# Substitutions in a minibinder for a Streptomyces DUF4279 protein

Our target is a DUF4279 domain-containing protein from Streptomyces.

Target sequence: MLSESDEGLAMESDASMQAPQDWVLTDVALIIKSPGLDSTMLTRCLGITPTLVVEPGTDPRDPAGEWRFQCDERTTRDFRQQLDIVLSSVEPKQGELQRLSSGGYDVHLRVYGFTHDEAFIGFSHEEWERISGLGVSLELAPNTNAR

Starting binder: MANYRYIISFTDDGIELIVKNDNGELVKVSDLPLKDLSGKDVEIHFKIYKDKVELKIIVDGEVVDTITEKKI

Folding the sequences together gives this model.
């Protein structure tokens, strides 16, 4: 009975529901870092094959290991789709991510892309609810053409 | 020629913005206390200018605060 008028309920918000963004060559990644990172344990615990693993101690300036699950232009150039793919993959394990974060792991979602001097990225209510619901921080990593 | 990183945490008390330089060093921490956001629509808009960044917090369609940080 209440399902036939879904178009009428979203009357003025169609354009405002599209959070604009002008970053290019974006990627979205879930990143887990720890000085004692055990990537085999993380892969098993999350059931996700990482796209990158950096063993602890590989970089003397940043000795923490890194476990990363990333979506980039090889899958889609659409930032919103990259975000949806990563979130959809990791959301079933949000309880595990929250436990890792409480246990001292650095768990964050990273958004990377190339920007000009002036650039914009926005997150809709739905996107922000999904990100905050993971219990992780959001890292914005623009690569600017600063000189 | 620094590329800064901007780390946004959404806590019970509000929003924390941490800015780090390309060496990973902490440059700035800003907190935006936002009263109880339960049941409200929250949007985040992040805009980069030549010499600063703005983080706008939008609650139920209204901008309720703006965090501005210089890029130096």
């Amino acid at each position: 009975m209440l399902s036939e008028s879904d178009e009428g309920l979203a009357m003025e918000s169609d354009a405002s529901m599209q959070a604009p963004q002008d970053w290019v060559l974006t990627d979205v990644a879930l990143i887990i870092k720890s000085p004692g990172l055990d990537s085999t344990m993380l892969t098993r615990c999350l059931g996700i094959t990482p796209t990158l693993v950096v063993e602890p101690g590989t970089d003397p300036r940043d000795p923490a290991g890194e476990w990363r699950f990333q979506c980039d232009e090889r899958t889609t150039r659409d930032f919103r789709q990259q975000l949806d793919i990563v979130l959809s993959s990791v959301e079933p394990k949000q309880g595990e991510l929250q436990r890792l974060s409480s246990g001292g792991y650095d768990v964050h979602l990273r958004v990377y892309g190339f920007t000009h001097d002036e650039a914009f990225i926005g997150f809709s209510h739905e996107e922000w609810e999904r990100i905050s619901g993971l219990g992780v921080s959001l890292e914005l990593a623009p690569n600017t053409n600063a000189r | 020629m620094a590329n800064y990183r901007y780390i946004i945490s959404f806590t019970d008390d509000g929003i924390e913005l941490i800015v780090k330089n390309d060496n990973g060093e902490l440059v700035k921490v800003s907190d935006l206390p936002l009263k109880d956001l339960s049941g409200k629509d929250v949007e985040i808009h992040f805009k980069i200018y030549k010499d600063k960044v703005e983080l706008k917090i939008i609650v139920d369609g209204e901008v309720v605060d703006t965090i501005t940080e210089k890029k130096i």

Every structure and outcome here is a model's prediction, plausible but untested by experiment.

## Trial 1: I44K + F46L

We begin on the binder's fourth strand, where I44 rests against target F123 and W128, and F46 against target W23, I121 and L140. With I44K + F46L, predicted affinity falls sharply. The model cannot place the binder reliably, so there are no new contacts to read. A charge among hydrophobic residues is a plausible cause, though we cannot separate the substitutions.

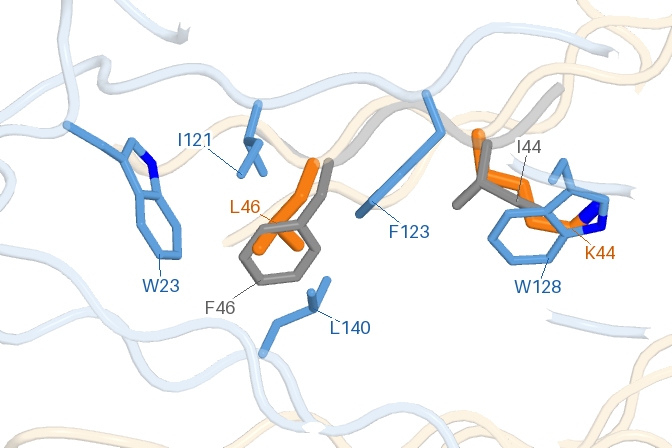
Binder substitutions I44K and F46L near target W23, I121, F123, W128 and L140, with old side chains gray, new ones orange and target residues blue. These views use one predicted model apiece and draw its polar contacts as dashes; the description keeps to bonds found in a majority of the models.

## Trial 2: K40R + I48T

Binder loop residue K40 grazes target H125 and E129, while I48, on the fourth strand, touches target W23, T115, A119 and P142. Computed binding goes up, and we keep both substitutions. R40 only brushes H125. T48 retains backbone pairing with A119 and adds a hydrogen bond to that residue's backbone, which may favor a small polar side chain here.

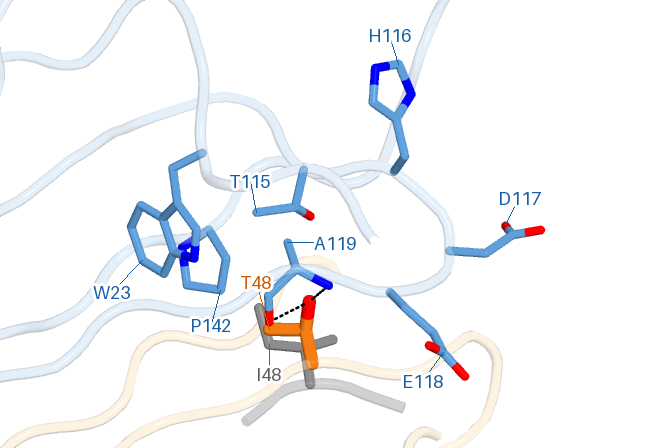
I48T beside target W23, T115, A119 and P142.

## Trial 3: V42E + H45R

On the same strand, V42 contacts target W128 and H45 contacts target F120. The pair brings a predicted loss. R45 reaches further, to target P20 and G122, but E42 leaves W128. Giving up that hydrophobic contact probably costs more than arginine adds.

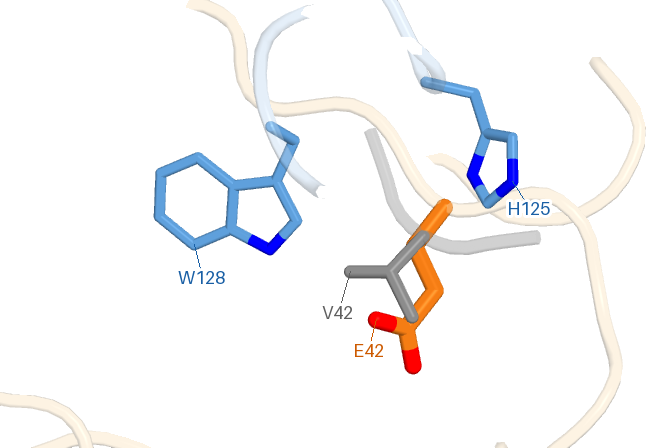
V42E with target H125 and W128.

## Trial 4: M1S + Y6F

The binder's M1 scarcely reaches the target. Y6, on the first strand, pairs its backbone with target L140 and leans on P142. Predicted affinity holds steady, so we keep neither substitution. F6 preserves both contacts, suggesting that the hydroxyl is dispensable.

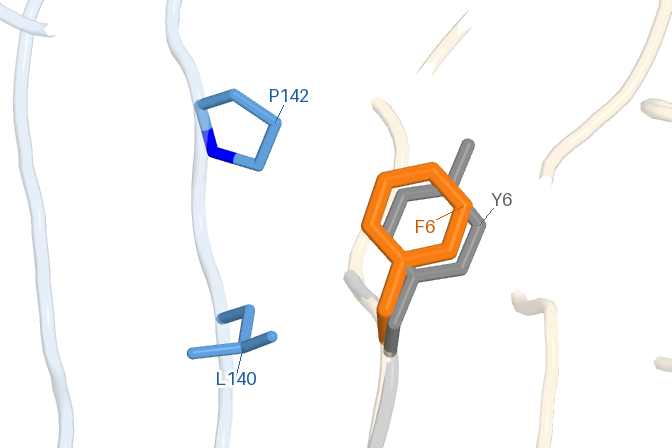
Y6F next to target L140 and P142.

## Trial 5: F10K + E43D

F10, on the first strand, touches target W128, and E43, on the fourth, touches target S124. Here we get a predicted gain, and both substitutions join the best design so far. K10 lies against target S132 instead, while D43 hydrogen-bonds to target H125 and its backbone. The shorter acid may fit this spot better, although either change could be responsible.

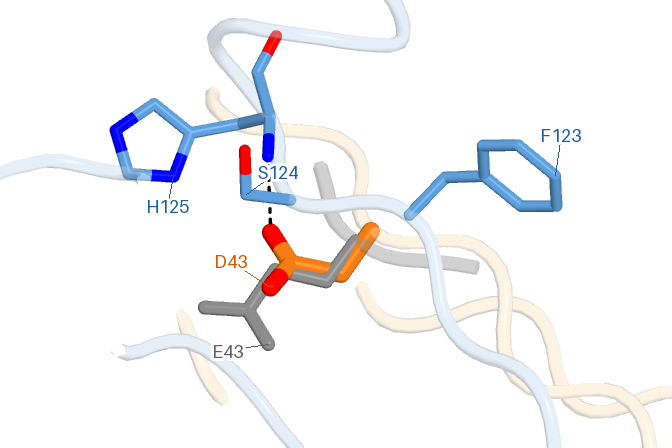
E43D alongside target F123, S124 and H125.

## Trial 6: N3E + Y6R

Binder loop residue N3 hydrogen-bonds to target N143 and T144, and Y6 sits against target L140 and P142. Computed binding goes down steeply. Neither new residue holds a stable contact. Losing both the amide's hydrogen bonds and the ring's packing likely releases this end of the interface.

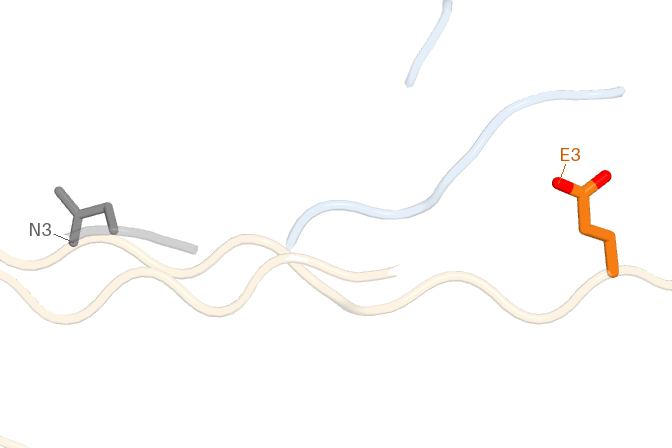
N3E, with the old binder overlaid on the new pose.

## Trial 7: V42Q + I44A

Both V42 and I44 touch target W128, and I44 also meets target F123. The variant is far inferior by the score. Q42 leaves W128, and A44 keeps its backbone pairing but loses its packing against F123. Backbone hydrogen bonds apparently cannot replace hydrophobic bulk here.

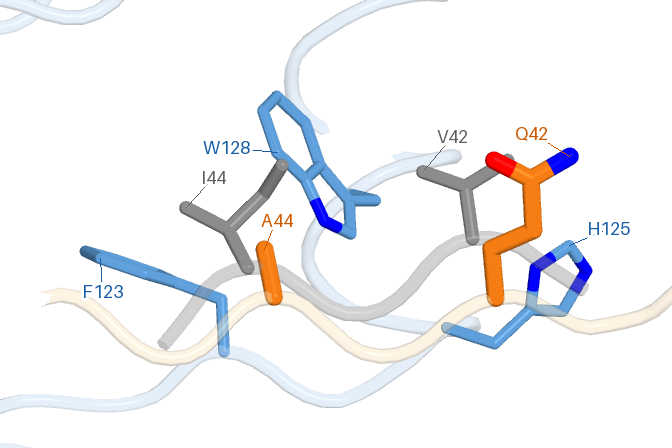
V42Q and I44A near target F123, H125 and W128.

## Trial 8: I8S + E62V

I8, on the first strand, nestles among target W128, L138 and L140, while E62, on the sixth, has no lasting target contact. We see a large predicted loss. The binder shifts, and S8 hydrogen-bonds to target S132 but abandons both leucines. V62 makes no stable contact, so the lost isoleucine is the likelier cause.

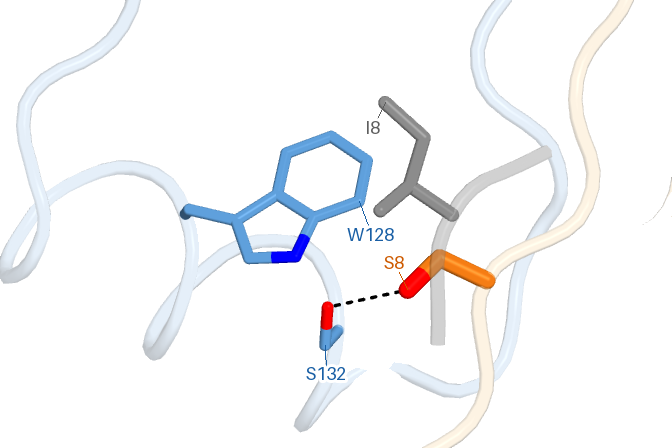
I8S with target W128 and S132, the old binder overlaid on the new pose.

## Trial 9: Y4W + K47M

Binder loop residue Y4 skims target L140 to P142, and K47, on the fourth strand, skims target E118 to F120. Computed binding hardly moves. W4 remains peripheral, and although M47 settles against A119 and F120, the added contact seems to matter little.

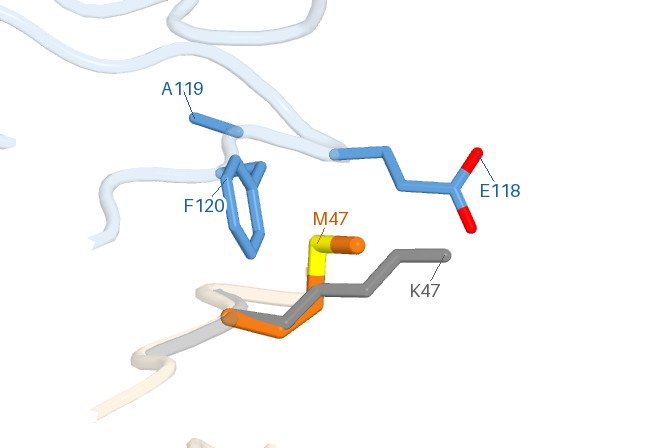
K47M beside target E118, A119 and F120.

## Trial 10: Y6E + Y49Q

Y6 rests on target P142, and Y49, in a binder loop, rests on target E118. Predicted affinity falls a long way. The pose moves, both side-chain contacts disappear, and binder N3 loses its hydrogen bonds. Since phenylalanine was tolerated at position 6 and both charged variants fared badly, the ring probably matters, though each charge came with another substitution.

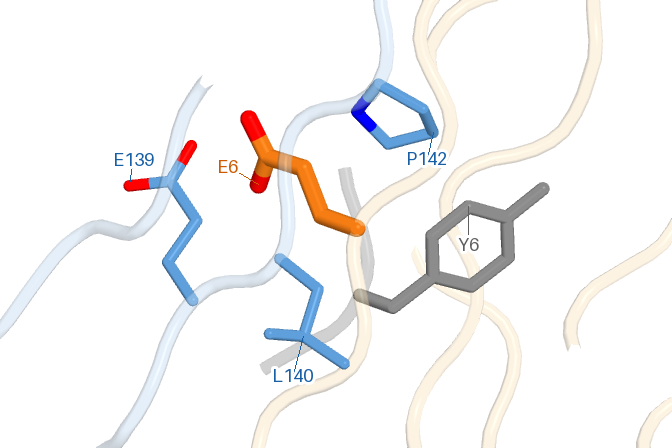
Y6E near target E139, L140 and P142.

## Trial 11: I7V + D41E

I7, on the first strand, touches target E139, and binder loop residue D41 touches target H125. By the score, this is a tie. V7 and E41 keep those contacts, so small changes in length appear acceptable.

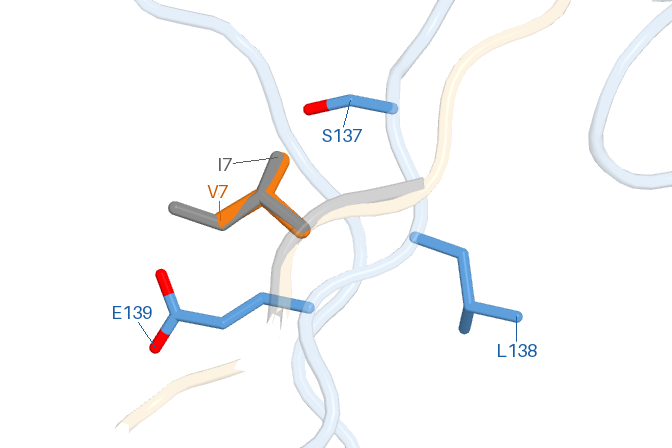
I7V with target S137, L138 and E139.

## Trial 12: K10E + V42L

K10 lies against target S132, and V42 against target W128. There is no clear predicted gain or loss. E10 hydrogen-bonds to both of those residues, and L42 stays on W128. Position 10 seems to accept either charge, and leucine preserves the hydrophobic contact at 42.

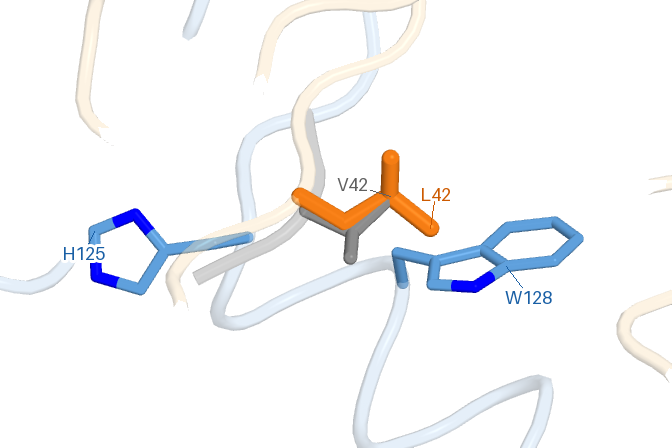
V42L beside target H125 and W128.

## Trial 13: N3L + F46N

N3 bonds to target N143 and T144, while F46 fills the space by target W23, I121 and L140. Down goes computed binding, by a wide margin. L3 finds no stable partner. In a shifted pose, N46 hydrogen-bonds to target W23 and T115, and its backbone pairs with A119 instead of I121. A polar residue may suit the original hydrophobic site poorly, but the lost N3 bonds could also contribute.

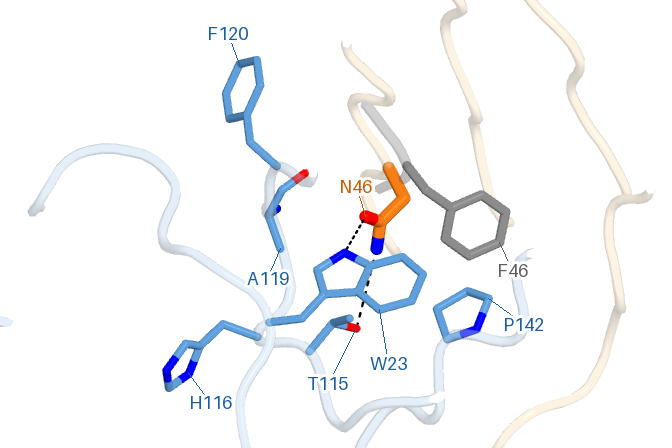
F46N near target W23, T115 and A119, the old binder overlaid on the new pose.

## Trial 14: V42L + D43H

V42 touches target W128, and D43 hydrogen-bonds to target H125. Predicted affinity stays about level. Yet the binder shifts: L42 pairs with the backbone of target F123, H43 meets target G122, and binder L37 takes up contact with W128. The contacts do not readily explain why so much rearrangement costs so little.

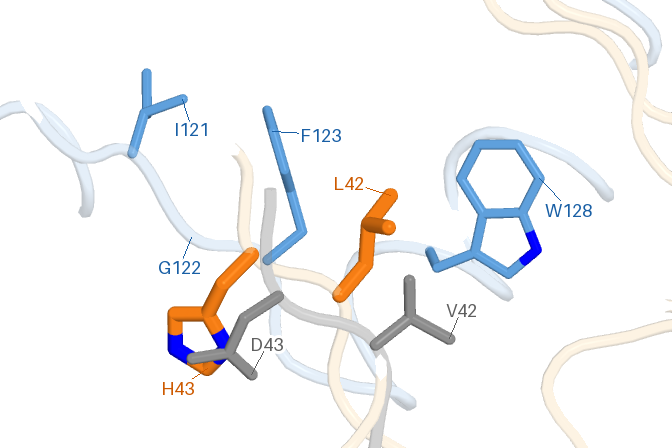
V42L and D43H near target G122, F123 and W128, the old binder overlaid on the new pose.

## Trial 15: H45A + F46Y

H45 sits against target F120, and F46 against target W23, I121 and L140. Computed binding is essentially unchanged. A45 still reaches F120, and Y46 trades L140 for target P142. A methyl group may be enough at 45, while tyrosine supplies much the same bulk at 46.

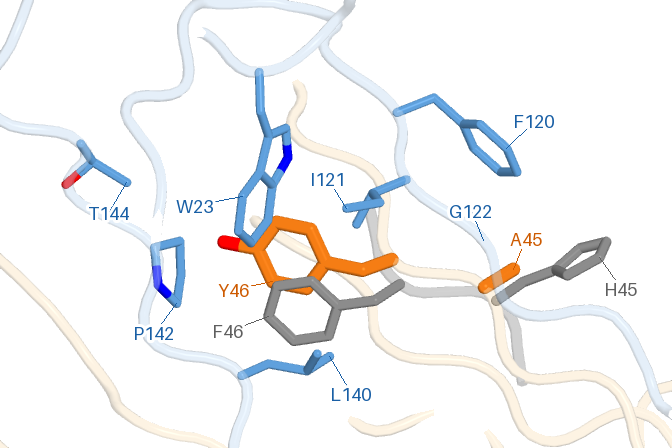
H45A and F46Y with target W23, F120, I121, L140 and P142.

## Trial 16: L34D + F46L

Binder loop residue L34 has no persistent target contact, and F46 touches target W23, I121 and L140. Predicted affinity rises, and we keep both substitutions. D34 also lacks stable contacts. L46 retains L140 and backbone pairing with I121, while binder I15, T48 and K71 gain contacts with target W128, T115 and T144, respectively. A smaller hydrophobic residue may let the binder settle differently, but we cannot assign the credit. Leucine's acceptance here does point to I44K as the likely problem in trial 1.

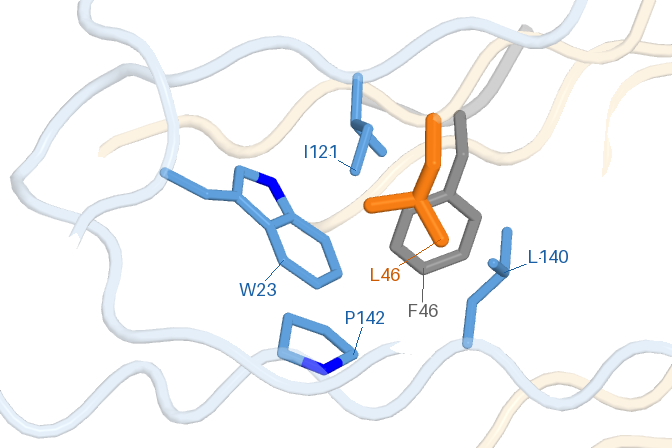
F46L among target W23, I121, L140 and P142.

## Trial 17: D43E + H45G

D43 touches target S124 and bonds to the backbone of target H125, while H45 rests on target F120. This pair is inferior by the score. E43 loses that hydrogen bond, and G45 only grazes F120. Glycine's flexibility may also weaken the strand, so either substitution could contribute.

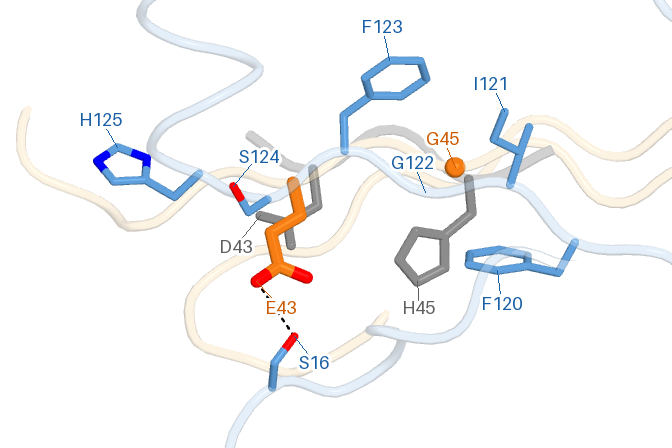
D43E and H45G along target F120 to H125.

## The resulting design

The best design overall comes from trial 16 and carries F10K + L34D + K40R + E43D + F46L + I48T. Its predicted affinity is far above that of the starting binder, and its interface is modelled with confidence.

Final binder: MANYRYIISKTDDGIELIVKNDNGELVKVSDLPDKDLSGRDVDIHLKTYKDKVELKIIVDGEVVDTITEKKI

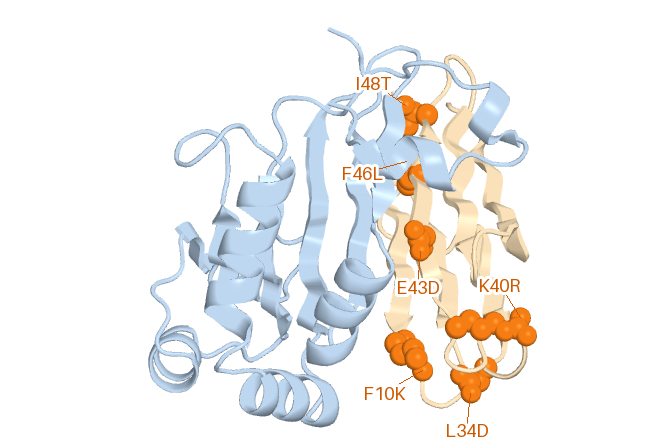
The final complex, with the target pale blue, the binder pale orange and side chains that differ from the start as orange spheres.

## What this target wants

The predictions favor a binder that pairs backbones with two target segments: its first strand with L138 and L140, and its fourth strand and following loop with D117 through H125.

Between these, they favor hydrophobic side chains at binder positions 8, 42, 44 and 46, facing target W128, L138 and L140. That means isoleucine at 8 and 44, valine or leucine at 42, and leucine or an aromatic residue at 46. Around this core, they favor an aromatic ring at 6 against target P142, and hydrogen-bonding residues: asparagine at 3, aspartate at 43 and threonine at 48. Binder positions 4, 7, 10, 41 and 47 appear more forgiving.

Avoid polar or charged residues in the core, alanine at 44, a charge at 6, and probably glycine at 45. Because every trial changed two residues, each of these preferences remains an inference.